# Mutating a minibinder against a PTS EIIA type-2 domain-containing protein

The target is a PTS EIIA type-2 domain-containing protein.

Target sequence: MLEKLLDKDRVILNLKSKNKDDVLRELLAALKLPEDKEKLVYEALKKRESIGSTGIGKGIAIPHTRSLVLDKVYLVVGRSKEGIDFDALDGKPVHLFFLLCAPPQDPGTTYLLTLGKIAHVARKLSKREDYMEIEDPDEFIKYLAKLEEEE

Starting binder sequence: SPEKYIVKYEFGDIRFTLIYDTKKGKLTLKDPVVPLQDVEFMKGLVTIIGSSIAKKVGVDEDEMMKKIREVLKYIDKKFYGV

Backbone model:
Amino acid sequence: MLEKLLDKDRVILNLKSKNKDDVLRELLAALKLPEDKEKLVYEALKKRESIGSTGIGKGIAIPHTRSLVLDKVYLVVGRSKEGIDFDALDGKPVHLFFLLCAPPQDPGTTYLLTLGKIAHVARKLSKREDYMEIEDPDEFIKYLAKLEEEE
Amino acid sequence: SPEKYIVKYEFGDIRFTLIYDTKKGKLTLKDPVVPLQDVEFMKGLVTIIGSSIAKKVGVDEDEMMKKIREVLKYIDKKFYGV
């Protein structure tokens, strides 16, 4: 499921951002939305983060939002080896980001299925460090797909 | 085969038990604990775990999705008041 939403342009293995606002912008930029749409989605992401950090702990964050300007479900994966201050619930830096952006309607429950899959894979990743050594985006996508299939 | 298939799940501050009664064909969410900002995470987890249960017990995925949607409506009512 997740691999169908990703390609090498949606995987950023060397995030350059140093703070929460910059990393949201860097992740969102991978979607290459028109400027007016990108701005609206960015403001929606900030609004979602303001009610409670999506930095769920153990180095992982799942920034997400729904927006009227989007036509489908979008997924971006980003990694920072040094970690980024994202106001995570455990007070630690975030090294792996799953950005999920979707329209308000959810036909076939695609958004919720995707969000649940990300959370499931993230739980497995919180117990591992081997993904930190992957330097090829296509290899990273295959790695995630294998984790998604594991019980 | 078991009469009930029970999954207890924890993710961060989210906890719940999802129960499928094989004789009644009923999916039930028990004892949810979730911060309000994380309710959408819990709904996603319920959806995926419910689909996994369908595969494990051999229930049609479309039929289970109907039961999952009823649980999602219950969550919306309980936490959002709708």
């Amino acid at each position: 499921m997740l691999e169908k939403l990703l390609d090498k342009d949606r995987v950023i293995l060397n995030l350059k951002s140093k703070n929460k606002d910059d990393v949201l912008r860097e992740l969102l930029a991978a979607l290459k939305l028109p400027e007016d749409k990108e701005k609206l989605v960015y403001e929606a992401l900030k609004k979602r983060e303001s009610i409670g950090s999506t930095g769920i702990g153990k180095g992982i964050a799942i920034p997400h939002t729904r927006s009227l300007v989007l036509d489908k479900v979008y997924l971006v994966v980003g990694r920072s080896k040094e970690g980024i201050d994202f106001d995570a619930l455990d007070g630690k830096p975030v090294h792996l980001f799953f950005l999920l952006c979707a329209p308000p309607q959810d036909p076939g429950t695609t958004y919720l299925l995707t969000l649940g899959k990300i959370a499931h894979v993230a739980r497995k990743l919180s117990k591992r460090e081997d993904y930190m050594e992957i330097e090829d985006p296509d290899e990273f996508i295959k790695y995630l797909a294998k984790l998604e299939e594991e019980e | 085969s078991p009469e009930k298939y029970i999954v207890k799940y924890e993710f961060g501050d989210i906890r719940f038990t999802l129960i499928y009664d094989t004789k009644k064909g009923k999916l039930t969410l028990k004892d949810p604990v979730v911060p309000l900002q994380d309710v959408e995470f819990m709904k996603g987890l319920v959806t995926i775990i419910g689909s996994s249960i369908a595969k494990k017990v051999g229930v049609d995925e479309d039929e289970m999705m109907k039961k999952i949607r009823e649980v999602l409506k219950y969550i919306d009512k309980k936490f959002y008041g709708v």

All structures and binding changes here come from computational predictions, not measurements.

## 1. D38H

Problem: With the starting binder as our template, how does D38H affect the predicted favourability of binding?

Solution: It goes up sharply, and this mutant becomes the template. In a binder loop, Asp38 forms a salt bridge with target Arg48. His38 instead hydrogen-bonds to the backbone of target Ser53 and rests against Ile56 and Leu89. A ring with polar nitrogens plausibly suits this mix of backbone and greasy side chains. The backbone of binder Glu10 also gains a hydrogen bond to target Arg123.

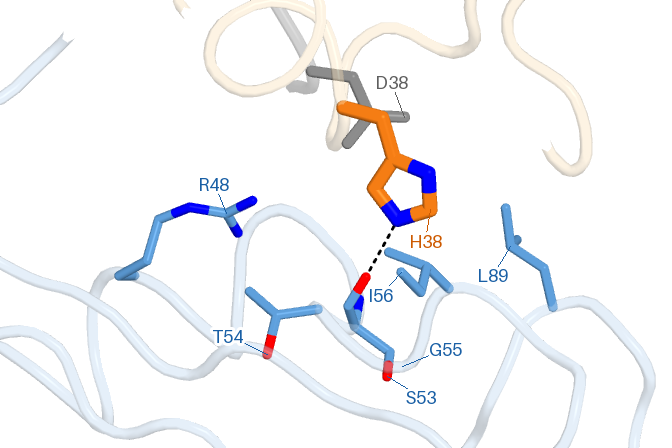
D38H, with the old side chain gray, the new one orange, and target residues including Arg48, Ser53, Ile56 and Leu89 blue. Throughout, dashed lines are the polar contacts of just the one model drawn; some don't hold up in repeat predictions, and the text doesn't count them.

## 2. G44K

Problem: If the binder carried G44K, would its predicted binding get stronger?

Solution: No, it would weaken greatly, so we keep Gly44. This glycine, in the binder's first helix, just grazes target Leu112 and Gly116. The mutant cannot be placed reliably on the target, perhaps because the helices approach too closely to admit a long, charged side chain.

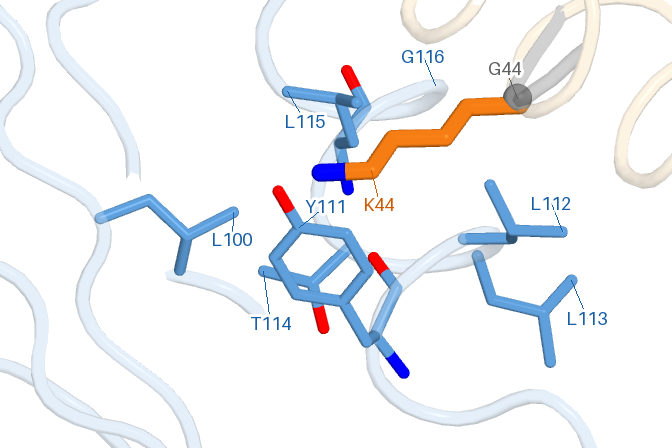
G44K laid onto the template's pose, near target Leu112, Leu115 and Gly116.

## 3. K43F

Problem: Can we make K43F without expecting to lose binding?

Solution: No, predicted binding drops, and Lys43 stays. From the binder's first helix, lysine lies against target Leu112, which phenylalanine only brushes. Binder Glu40 gains polar contacts with target Arg48 and His64, but binder Tyr9 loses its hydrogen bond to target His120. A flexible chain may follow this surface better than a rigid ring.

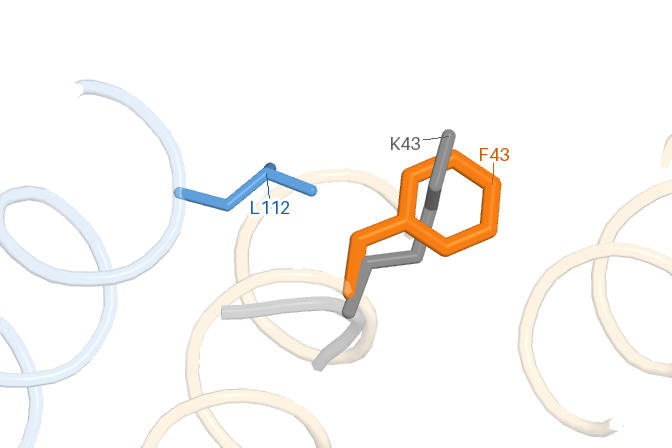
K43F beside target Leu112.

## 4. L45Y

Problem: Does computed binding rise after L45Y?

Solution: No, it falls steeply, and the template stands. Leu45, in the binder's first helix, nestles against target Ala119 and His120. The mutant has no trustworthy pose to inspect, but tyrosine may be too long or too polar for that space.

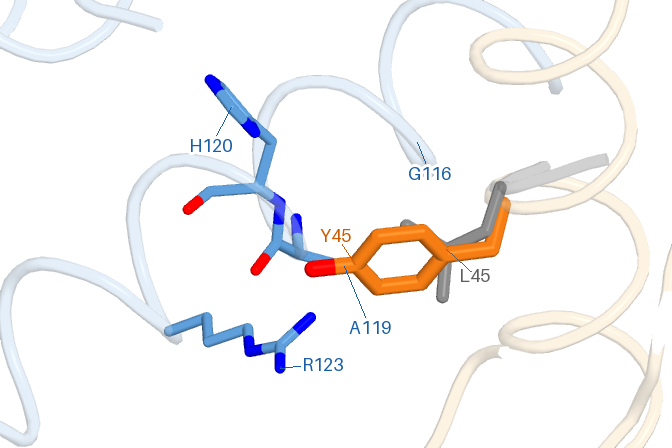
L45Y with target Gly116, Ala119, His120 and Arg123.

## 5. I48A and S51V

Problem: Is the mutant with I48A and S51V predicted to bind better than the template, worse, or the same?

Solution: Better, and both mutations in the first helix are carried forward. Binder Ile48 touches target Leu113, Gly116, Lys117 and His120, whereas Ala48 keeps only Gly116. Binder Ser51 has no consistent partner, and Val51 skims target Leu113. Binder Leu45 and Thr47 gain contacts with target Gly116 and Leu112, respectively. The helix may settle closer, although we cannot credit either mutation alone.

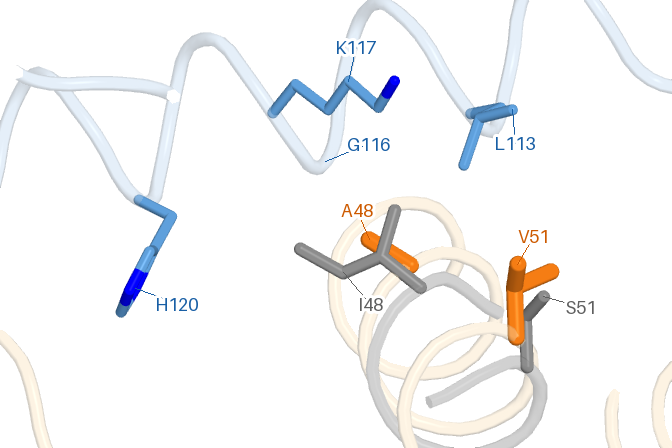
I48A and S51V with target Leu113, Gly116, Lys117 and His120.

## 6. F41P

Problem: Does F41P compromise predicted recognition of the target?

Solution: No, recognition is essentially unaffected, and we keep the template. Phe41, early in the binder's first helix, contacts target Thr54, Ile56, Ile62, His64 and Leu115. Proline retains only Ile56 and His64, and binder His38 loses its hydrogen bond to target Ser53. Apparently the aromatic ring's broad reach brings little net benefit.

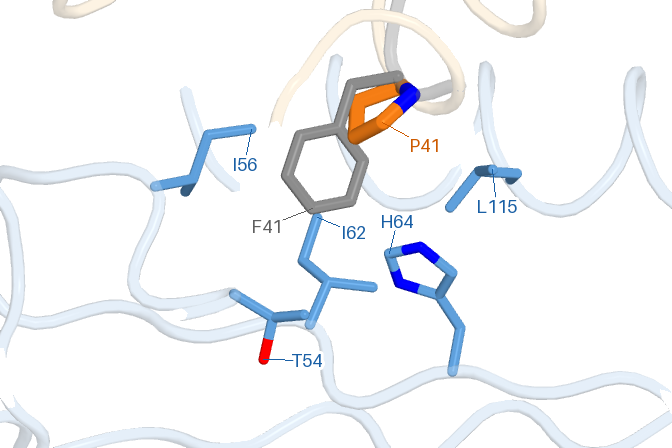
F41P with target Thr54, Ile56, Ile62, His64 and Leu115.

## 7. M65N

Problem: How does M65N affect the computed favourability of binding?

Solution: It hardly moves, so Met65 remains. From the binder's second helix, methionine leans on target Thr109, which the shorter, polar asparagine scarcely reaches. That contact seems to contribute little.

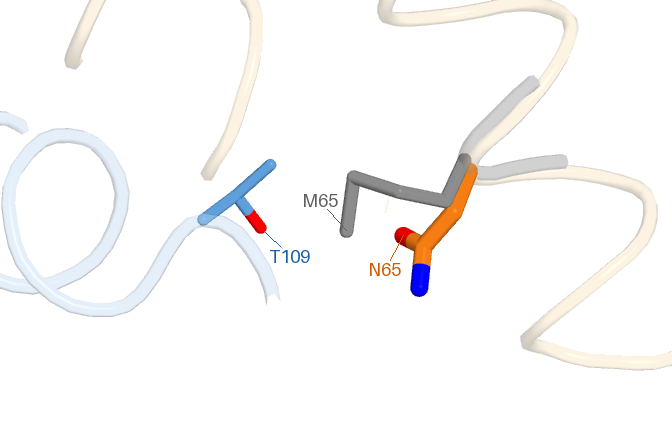
M65N beside target Thr109.

## 8. K43V and M65T

Problem: If the binder carried K43V and M65T, would its modelled binding strengthen?

Solution: No, it would weaken, and neither mutation is kept. Binder Val43 preserves the contact with target Leu112, while binder Thr65 lets go of target Thr109. The hydrogen bond from binder Tyr9 to target His120 disappears again. The earlier single mutants make position 43 the likelier cause, but this pair cannot settle it.

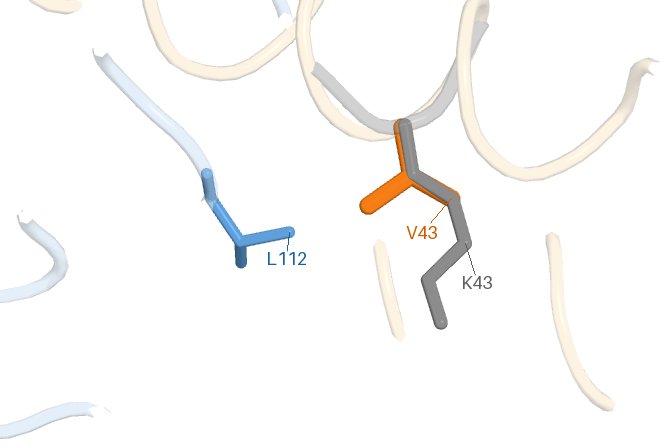
K43V beside target Leu112.

## 9. H38M

Problem: Can we introduce H38M and expect binding to hold?

Solution: No, predicted binding declines, so His38 stays. Methionine still covers target Ile56 and Leu89, but cannot replace histidine's hydrogen bond to the Ser53 backbone. Binder Pro35 and Gln37 also lose touch with target Leu89, and binder Tyr9 loses its bond to target His120. Greasiness alone appears to serve this loop less well.

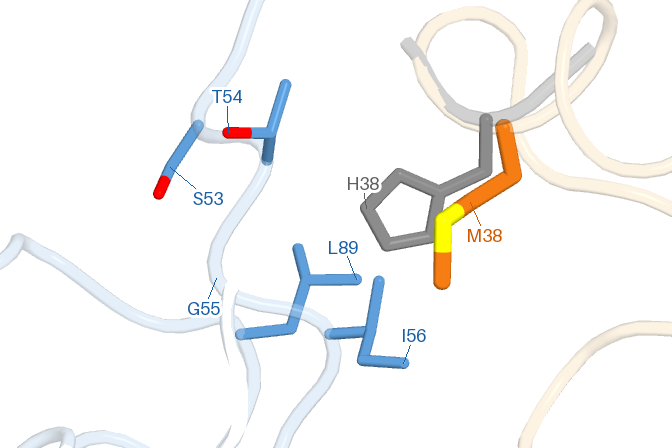
H38M with target Ser53, Ile56 and Leu89.

## 10. K43H

Problem: Does predicted binding rise after K43H?

Solution: No, it falls, and we retain Lys43. Like phenylalanine, histidine makes only glancing contact with target Leu112, again suggesting that a ring fits poorly. Hydrogen bonds from binder Tyr9 to target His120 and from binder Glu10 to target Arg123 are lost. New ones, to target His64 and the Ala119 backbone, apparently do not compensate.

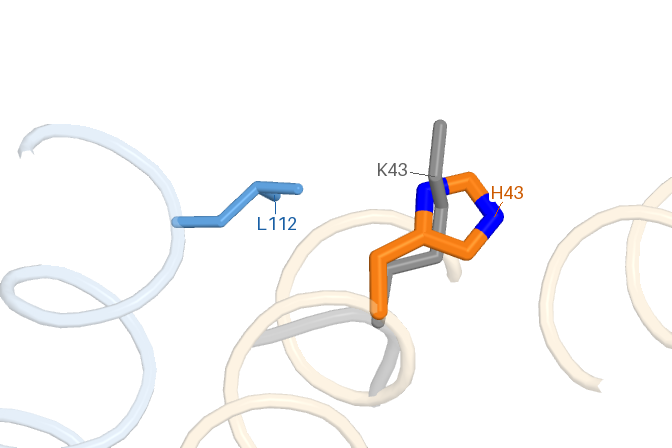
K43H beside target Leu112.

## 11. Q37N and T47I

Problem: Is predicted binding with Q37N and T47I better than the template's, worse, or the same?

Solution: Much worse, so both are set aside. In the binder loop, Asn37 keeps the backbone hydrogen bond to target Arg48 but trades Gly52 and Leu89 for Ile51. In the first helix, binder Ile47 adds target Thr109 to threonine's contacts with Leu112 and Leu113. Salt bridges form elsewhere, yet binder Ala48 leaves target Gly116 and binder Tyr9 loses its bond to target His120. The helix may be displaced, though neither mutation can be singled out.

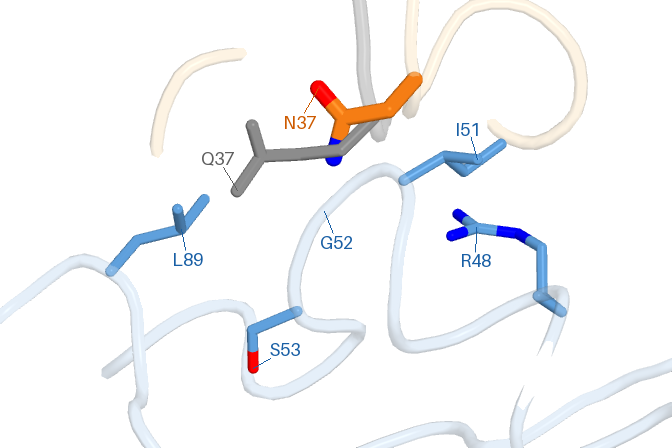
Q37N with target Arg48, Ile51, Gly52 and Leu89.

## 12. F41I

Problem: Does F41I compromise modelled recognition of the target?

Solution: No, recognition improves, and this mutant becomes the template. Of phenylalanine's partners, binder Ile41 keeps only target His64, while binder Tyr9 gains packing against target His120. The contacts do not readily explain the gain, though a compact side chain may let the rest of the binder sit more comfortably.

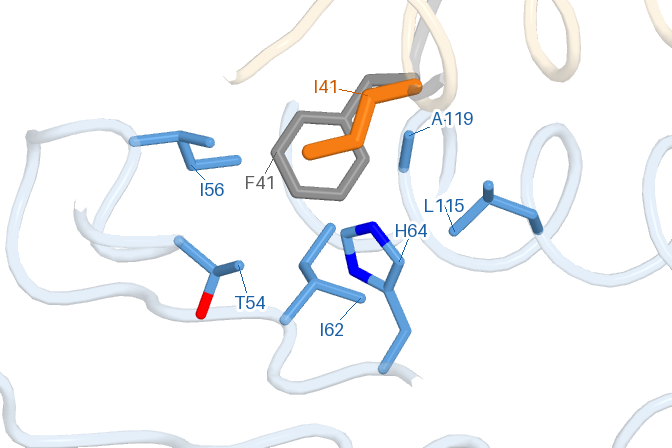
F41I with target Ile56, Ile62, His64 and Leu115.

## 13. V57A

Problem: What does V57A do to the predicted favourability of binding?

Solution: It stays about level, and the template is unchanged. Neither valine nor alanine at this position in the binder's first helix makes lasting contact with the target, which probably explains the indifference.

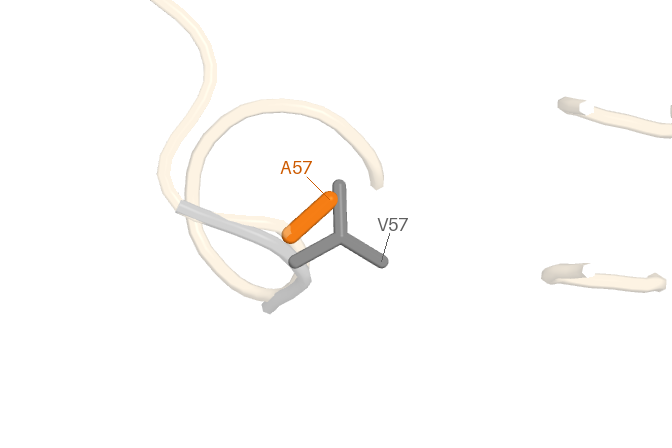
V57A, with no target residue near enough to draw.

## 14. Q37F

Problem: If the binder carried Q37F, would we predict stronger binding?

Solution: No, it would stay about the same, so Gln37 remains. Binder Phe37 keeps the contact with target Gly52 and adds Ile51 and Leu89, to no evident benefit. The hydrogen bond to target Arg48 survives, presumably because it uses the binder's backbone.

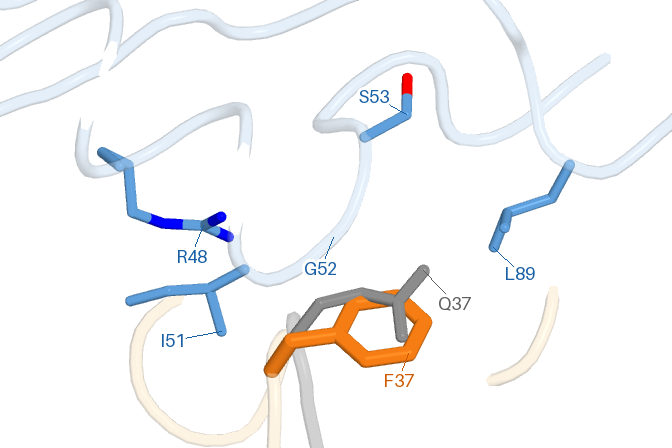
Q37F with target Arg48, Ile51, Gly52 and Leu89.

## 15. S52K

Problem: Can we make S52K without an expected loss of binding?

Solution: Yes, binding is predicted to hold steady, though we keep the template. Ser52, in the binder's first helix, has no regular target partner. Lysine reaches toward target His120, Glu148 and Glu150 but only grazes them, probably too loosely for the opposite charges to help.

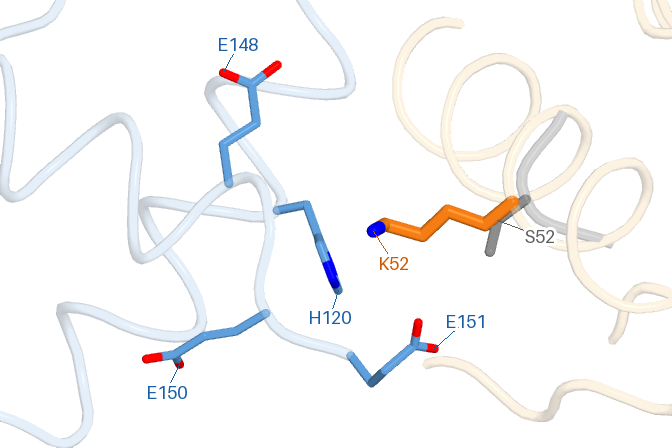
S52K with target His120, Glu148, Glu150 and Glu151.

## 16. I41V

Problem: Does computed binding rise after I41V?

Solution: No, it stays roughly flat, and Ile41 is retained. Isoleucine rests on target His64, whereas valine lightly touches Ile56, His64, Leu115 and Ala119. Binder His38 gains target Thr54 but loses Leu89 and its hydrogen bond to Ser53. Either branched side chain seems to fit.

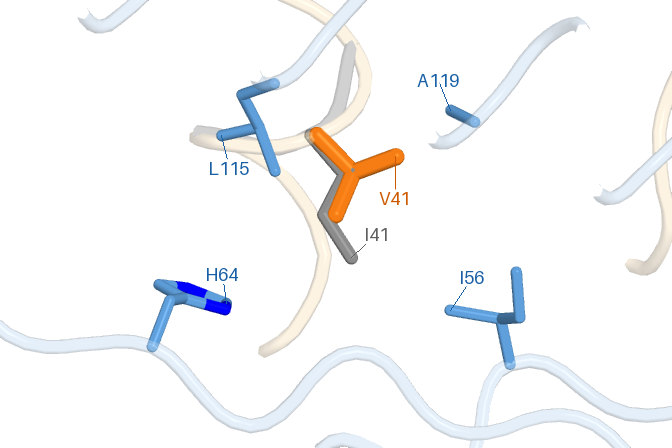
I41V with target Ile56, His64, Leu115 and Ala119.

## What the target wants from a binder

The best design overall carries D38H, F41I, I48A and S51V. It is predicted to bind far better than the start, with a confidently modelled interface.

Final sequence: SPEKYIVKYEFGDIRFTLIYDTKKGKLTLKDPVVPLQHVEIMKGLVTAIGVSIAKKVGVDEDEMMKKIREVLKYIDKKFYGV

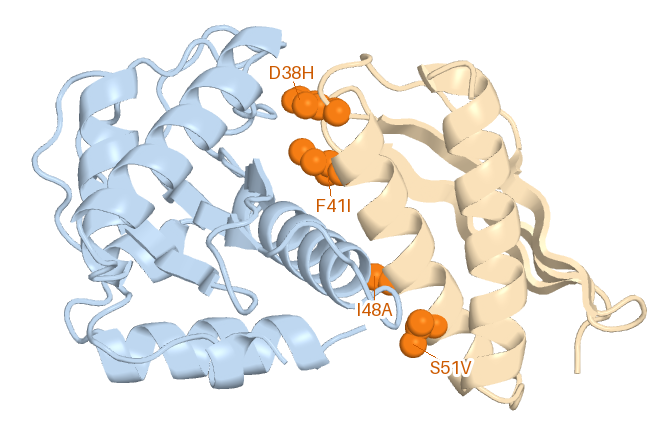
The final complex, with the target pale blue, the binder pale orange, and side chains that differ from the start as orange spheres.

In the binder's loop, the predictions favour histidine at position 38, offering both packing and polarity near target Ser53, Ile56 and Leu89. Its hydrogen bond cannot be the whole explanation, since F41P and I41V lose it at no apparent cost. Binder position 37 holds target Arg48 through its backbone and accepts glutamine or phenylalanine.

Along the binder's first helix, they favour a compact branched side chain at 41, lysine at 43, glycine at 44, leucine at 45, and alanine at 48 together with valine at 51. On the binder's first strand, Tyr9, Glu10 and Phe11 gather around target Arg123. The hydrogen bond from Tyr9 to target His120 looks worth preserving, as it is lost in every poorer mutant with a reliable pose.

The substitutions tried singly at binder positions 52, 57 and 65 make little predicted difference. The predictions argue against rings at 43, lysine at 44, tyrosine at 45, methionine at 38, and the pairs K43V with M65T and Q37N with T47I. Overall, they favour modest side chains facing the target helix around Gly116, where more contact need not mean a better fit.